# Mutating a minibinder against an Anaerolineae UPF0102 protein

The target is UPF0102 protein G4N92_00195 from Anaerolineae.

Target sequence: MTKANKNLGKWGERQAAQYLIRAGIEIIEHNYYTPHGEIDLIGREEQQLIFFEVKTRTGSAFGNPEEAVTPKKKQHLINSALFYLQEHCENEPDWRIDVIAIKRKANQELEILWFKNAIEY

Starting binder sequence: QSESFIRFLLQILRLLAASDGNAEVKAKYLGNNRYVIAYRLKKDGEDASEEDEEEFEELIREFAEAL

Co-folded model of the target and the binder:
């Protein structure tokens, strides 16, 4: 990945975390690494654990379908979530996977799409 | 079966309150216990144009179809 894309991704994750906190989500982890991949954010809504995938774009028109979460990435996210649950939870709580899509716009404007329960397992 | 919907509404209200009038929030139920909350932060209180609204709805649709 280029340095610019890496910085955009980190910015997007910070924006997502701030947004989710304002929406009432407790953020538990940032950039959690597993053998199956990285989970961008982990949060809690009441008693439910939420695993977040954050996608960030700039400037251009709405992204291509290829910018969606691929089936391979979906499986990696599911496996990473299961790894976290096994490492940190005695009993599996209710959990889900959400997607946060962030479009950085000019003039400090931004758009955030929060797709709740976006990836079924 | 309304608990998920009530929780959803509370999140919208929190986002609106936190924005102090500087954000537009849209929400849509996508079926199968899936929801999208679309949030747009505007500067200087600009209203969205009809063209912006159409673009926003298309963005939601395309991502929902890709998931």
């Amino acid at each position: 990945m280029t340095k610019a894309n890496k910085n955009l991704g980190k910015w997007g994750e910070r924006q997502a975390a701030q947004y989710l906190i304002r929406a009432g989500i407790e953020i538990i982890e940032h950039n959690y690494y597993t053998p199956h991949g990285e989970i961008d954010l982990i949060g809690r809504e009441e008693q439910q654990l939420i695993f977040f995938e954050v996608k960030t774009r700039t400037g251009s028109a709405f992204g291509n379908p290829e910018e969606a979460v691929t089936p391979k990435k979906k499986q990696h996210l599911i496996n990473s979530a299961l790894f976290y649950l096994q490492e940190h939870c005695e009993n599996e709580p209710d959990w889900r996977i959400d997607v946060i899509a962030i479009k950085r716009k000019a003039n400090q404007e931004l758009e955030i799409l929060w797709f709740k329960n976006a990836i079924e397992y | 079966q309304s608990e998920s919907f009530i929780r959803f509404l509370l999140q919208i209200l929190r986002l609106l309150a936190a924005s102090d009038g500087n954000a537009e929030v849209k929400a849509k139920y996508l079926g199968n216990n899936r929801y999208v909350i679309a949030y747009r932060l505007k500067k200087d209180g600009e209203d969205a144009s009809e063209e912006d609204e159409e673009e926003f709805e298309e963005l939601i649709r395309e991502f929902a179809e890709a998931l």

All structures and binding outcomes here are computed predictions, and none has been measured.

1. What happens with F5R in the binder's first helix and F63Q in its second? The pair is predicted to boost binding and becomes the incumbent. Position 5 has no lasting contact either way. Phe63 lay against the target's Phe62, Ala101, Leu113 and Phe115; Gln63 keeps the last two and hydrogen-bonds to target Lys55. An amide may suit this partly polar patch, though neither mutation is tested alone.

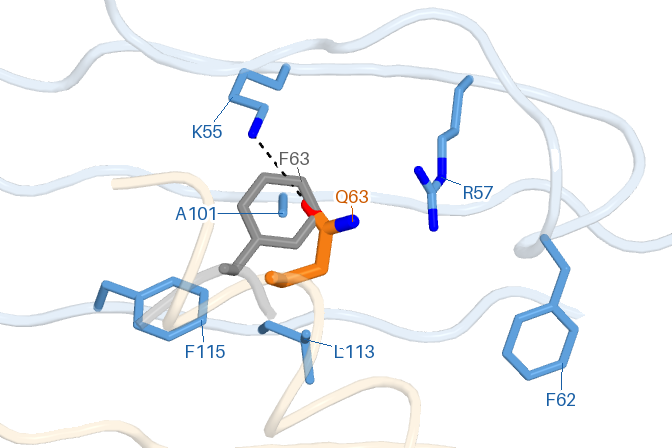
F63Q near target Lys55, Phe62, Leu113 and Phe115, with the old side chain gray, the new one orange and target residues blue. Here and below, any dashes link polar atoms that lie close in one sampled model; the text follows the consensus of the predictions, so the two can differ.

2. How does Q11E, in the first helix, fare? It ranks higher and is kept. Gln11 hydrogen-bonded to the target's Ala23, Glu45 and Lys116. Glu11 still rests against target Trp114 and forms a salt bridge with Lys116, which plausibly outweighs having the like charge of Glu45 nearby.

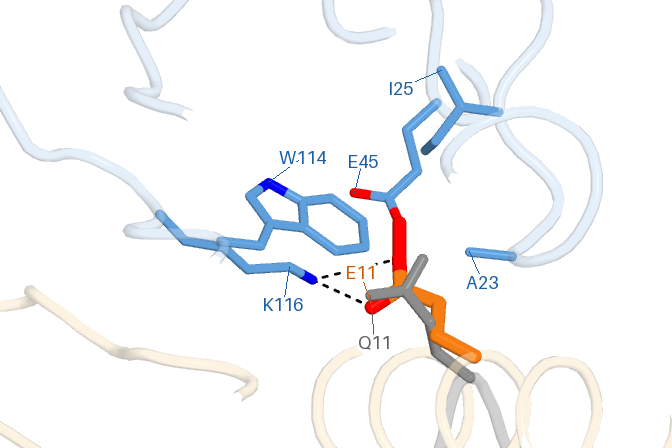
Q11E with target Ala23, Glu45, Trp114 and Lys116.

3. What about F8R in the first helix with V36A in the second strand? Predicted binding is far weaker, so the incumbent stays. Phe8 leaned on the target's Lys116 and Val36 on its Phe115. The model cannot place this variant reliably, leaving no new contacts to read, but both mutations remove hydrophobic surface.

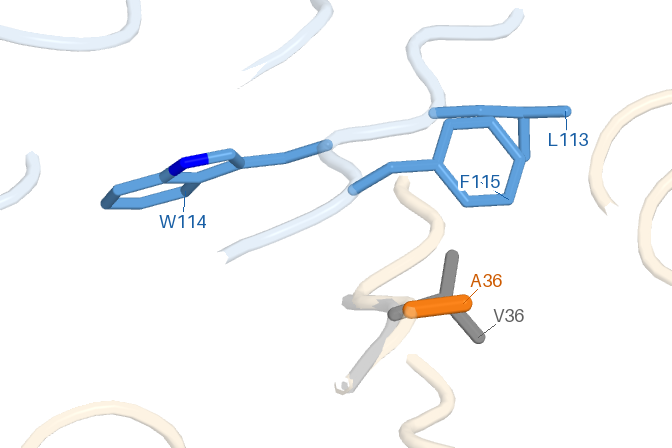
V36A with target Leu113, Trp114 and Phe115.

4. Does Y39F, which removes a hydroxyl from the second strand, make a difference? It comes out behind in the prediction and is dropped. Like the tyrosine, Phe39 contacts the target's Tyr19 and Ile112 and hydrogen-bonds to the Ile112 backbone, but it misses target Leu110. A few first-helix contacts also disappear, so the hydroxyl may help subtly with positioning.

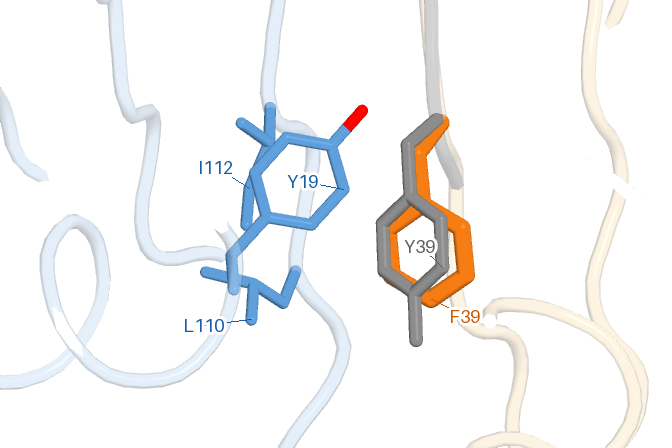
Y39F with target Tyr19, Leu110 and Ile112.

5. And if V36A is paired with L16Y in the first helix? This variant is much less likely to bind, by the model, and is discarded. Neither residue at position 16 holds a contact, and Ala36 still reaches the target's Phe115. Two poor results now share V36A, hinting that alanine is too small here, although it has a partner each time.

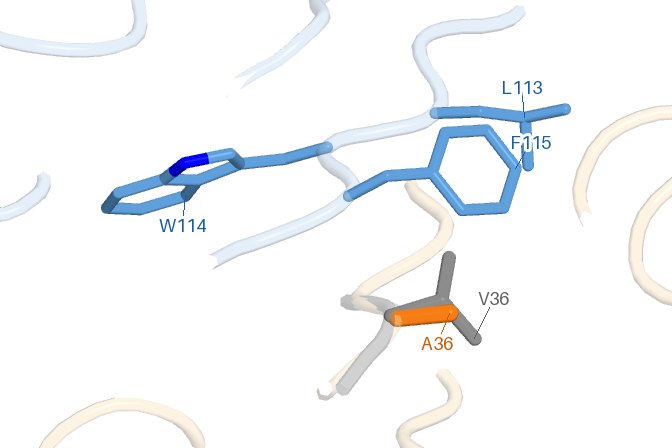
V36A beside target Leu113, Trp114 and Phe115.

6. What do L59S and E62R do in the second helix? Together they come out ahead in the prediction and form the new incumbent. Leu59 touched the target's Phe62, Lys103, Glu111 and Leu113, whereas Ser59 hydrogen-bonds to Glu111. Binder Glu62 met target Phe62 and Gly63; Arg62 only grazes target Asn64. Elsewhere, binder Arg5 gains a salt bridge to target Glu46, and binder Leu9 reaches target Trp114. The gain could come from the new polar bond or from this resettling.

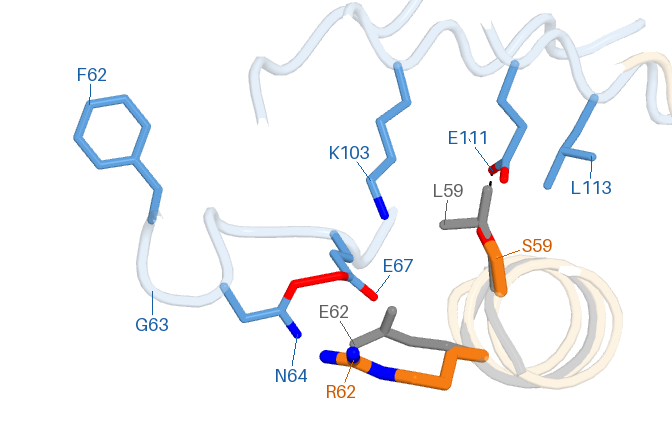
L59S and E62R with target Phe62, Gly63, Asn64, Lys103, Glu111 and Leu113.

7. How do the larger side chains of L9Y, in the first helix, and Y39W, in the second strand, perform? They are predicted to diminish binding sharply and are not kept. Tyr9 loses leucine's contact with the target's Trp114, while Trp39 retains tyrosine's contacts and adds target Leu110. Either ring might be too bulky for its place.

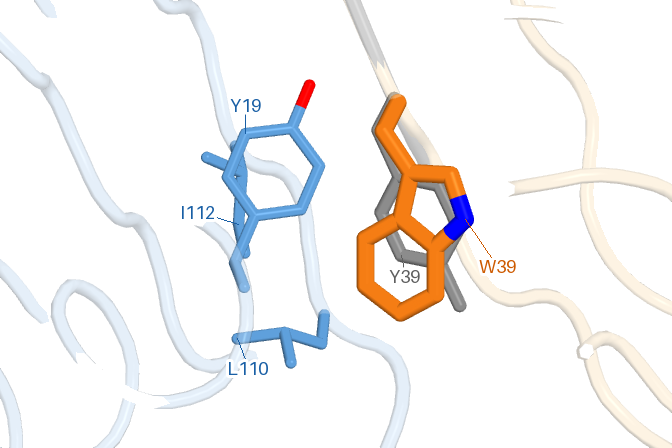
Y39W with target Tyr19, Leu110 and Ile112.

8. What follows from R5K in the first helix and L67F at the binder's tail? The variant ranks far lower, and the incumbent stands. Lys5 lacks arginine's salt bridge to the target's Glu46. Phe67 covers target Val69, Val99 and Phe115 as leucine did, but the backbone hydrogen bond to target Lys74 is gone. Even similar side chains may disturb such polar links.

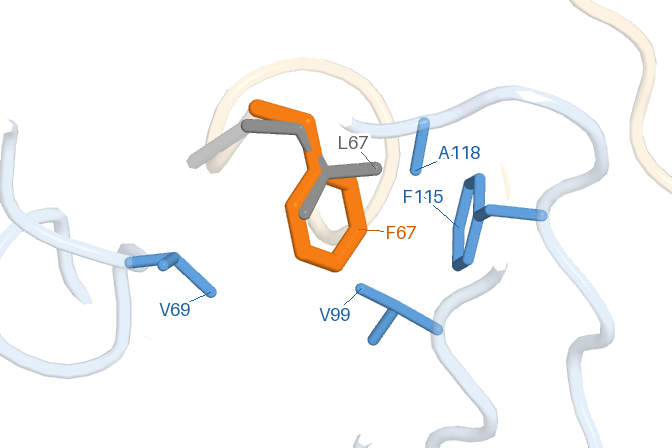
L67F with target Val69, Val99 and Phe115.

9. Do D20Q in the first helix and Q63N in the second change things? Predicted binding is about the same, so the incumbent remains. Gln20 gives up aspartate's salt bridge to the target's Arg22. The shorter Asn63 stays against target Leu113 and Phe115 without bonding to Lys55. Neither polar link seems essential, which tempers the explanation offered for F63Q.

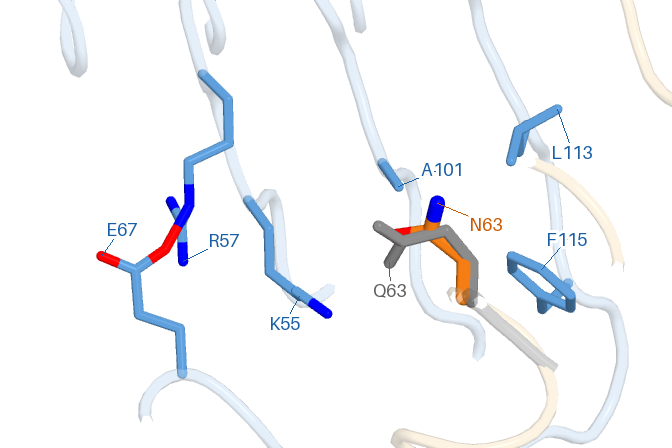
Q63N with target Lys55, Leu113 and Phe115.

10. Where do L9F in the first helix and F56Y in the second leave the design? Its predicted binding is weaker, and both are set aside. Tyr56 lies against the target's Glu111 just as phenylalanine did. Phe9, like Tyr9 earlier, loses target Trp114, suggesting that leucine fits this spot better than a ring.

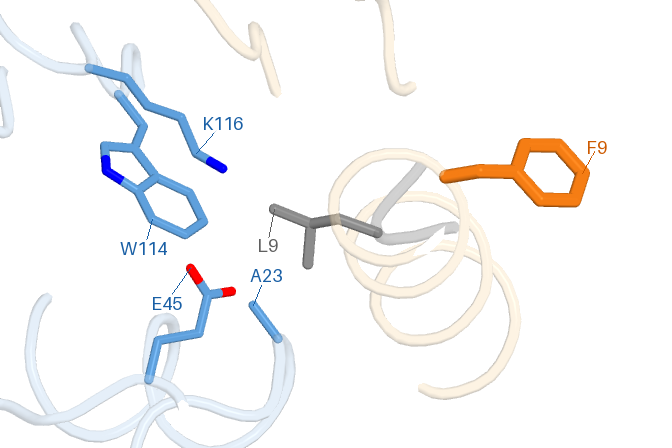
L9F with target Ala23, Glu45, Trp114 and Lys116.

11. What comes of R34G and I37L, both in the second strand? They rank much lower and are rejected. Arg34 rested on the target's Asn117, while Gly34 merely brushes target Lys116. Leu37 preserves isoleucine's backbone and side-chain contacts with target Trp114. Both replacements favor strands less than the originals, so the strand may be less stable.

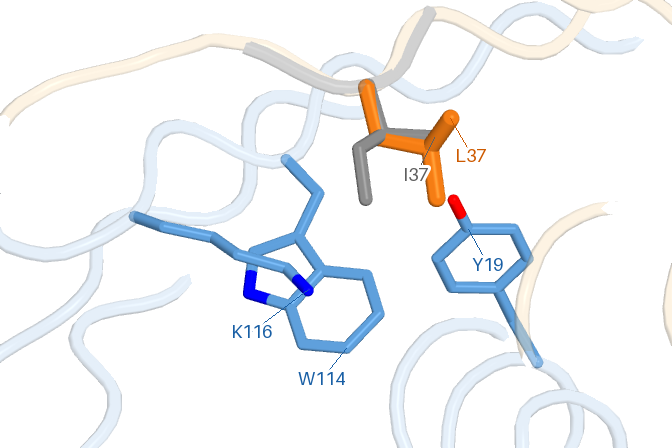
I37L with target Tyr19, Trp114 and Lys116.

12. How does the loop after that strand respond to K43L and E46D? The variant is less likely to bind, by the model, and the incumbent holds. Leu43 settles against the target's Asn107, Gln108 and Glu109, where lysine made only glancing contact. Binder Asp46 avoids the like-charge approach that glutamate made to Glu109. These local changes look helpful and do not explain the result, though several first-helix contacts also rearrange.

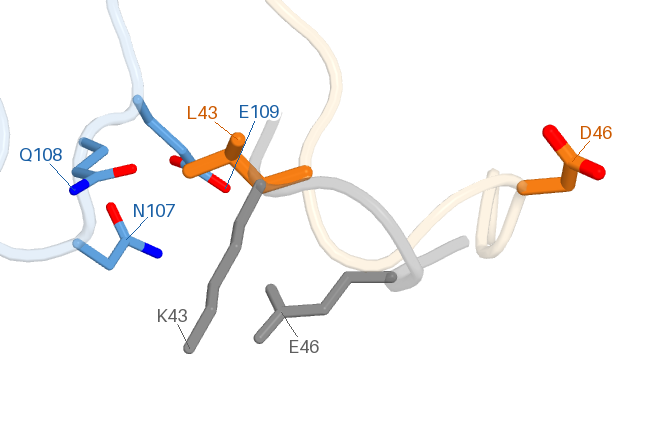
K43L and E46D with target Asn107, Gln108 and Glu109.

13. What about A38G in the second strand with F56K in the second helix? Predicted binding falls steeply, and neither is carried forward. Ala38 skimmed the target's Ile112 and Leu113, and Phe56 lay against its Glu111. No dependable bound structure emerges for the variant. Glycine could loosen the strand, or losing the ring could weaken the binder's core.

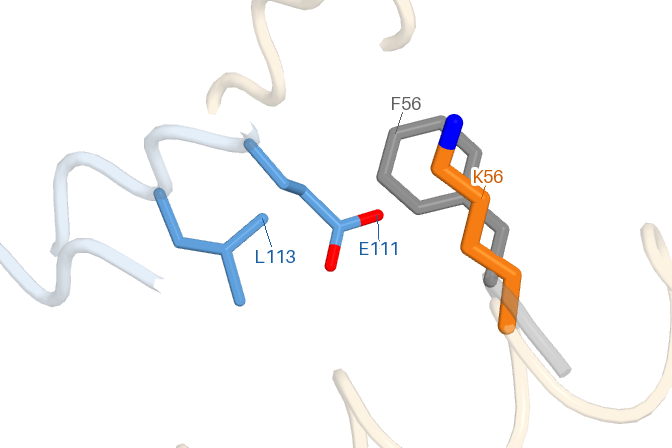
F56K with target Glu111 and Leu113.

14. How do L16I in the first helix and V36T in the second strand fare? They come out far behind in the prediction and are dropped. Leu16 contacted the target's Arg22 and Val36 its Phe115, but the variant's placement is too uncertain to interpret. Threonine has valine's shape with a polar hydroxyl, so position 36 may need both bulk and hydrophobicity, though Ile16 could share the blame.

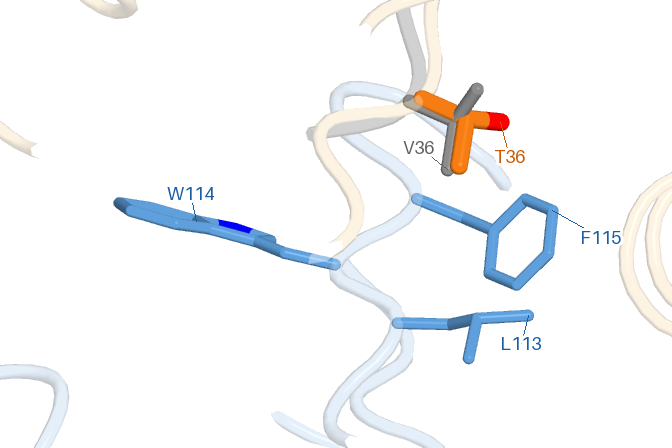
V36T with target Leu113, Trp114 and Phe115.

15. What does K42F do at the end of the second strand? It is predicted to diminish binding greatly, leaving the incumbent in place. Lys42 lay along the target's Glu109 and formed a salt bridge with it; Phe42 hardly reaches that residue. With only one mutation present, the lost charge pair is the likeliest cause.

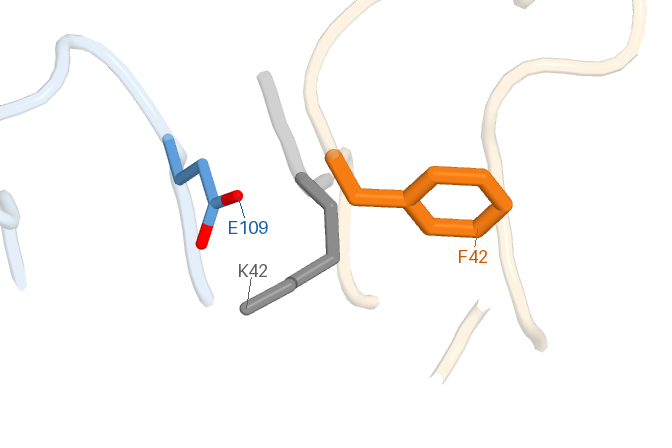
K42F with target Glu109.

16. What happens with F8R and I12R, both in the first helix? Predicted binding is stronger, and the variant becomes the incumbent. Phe8 had no stable contact by this point, and Arg8 lightly touches the target's Glu46. Ile12 only skirted target Arg22 and Ala23, whereas Arg12 lies against Ala23. Long, positive side chains may suit this rim near acidic residues. That F8R is tolerated here also points toward V36A in variant 3.

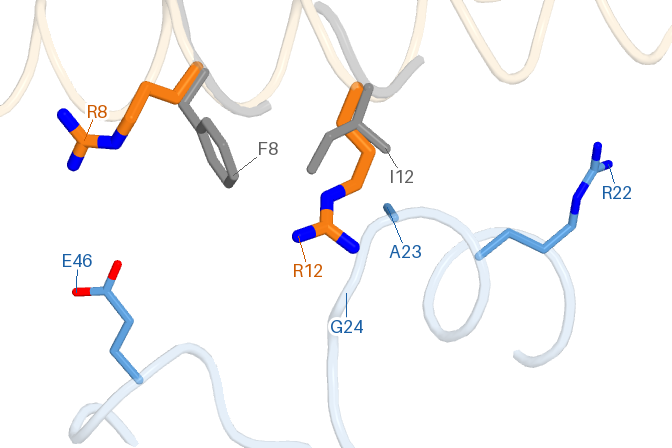
I12R and F8R with target Arg22, Ala23, Gly24 and Glu46.

This incumbent is the best design overall. It carries F5R, F8R, Q11E, I12R, L59S, E62R and F63Q, and its predicted binding is far stronger than that of the starting binder.

Final binder sequence: QSESRIRRLLERLRLLAASDGNAEVKAKYLGNNRYVIAYRLKKDGEDASEEDEEEFEESIRRQAEAL

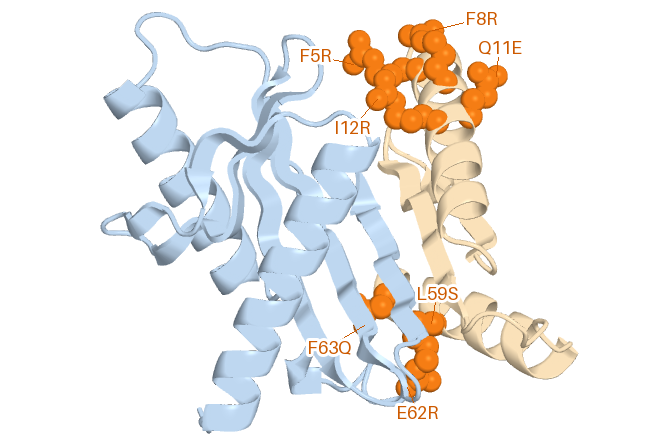
The final complex, with the target pale blue, the binder pale orange and the side chains that differ from the start as orange spheres.

For this target, the predictions favor a strand in which binder Tyr35, Ile37, Tyr39 and Leu41 pair backbones with target Lys116, Trp114, Ile112 and Leu110. Along it, they prefer tyrosine at 39 and lysine at 42, opposite target Glu109, the two preferences shown by single mutations. Paired mutations suggest keeping hydrophobic Val36 against target Phe115, Leu9 against target Trp114, and Leu67 against target Val69, Val99 and Phe115.

Around this center, the predictions favor polar side chains: glutamate at binder position 11 and, with less certain individual credit, arginine at 5, 8, 12 and 62, serine at 59 facing target Glu111, and an amide at 63. They disfavor variants with glycine in the pairing strand, a smaller or polar residue at 36, or an aromatic ring at 9, 42 or 67.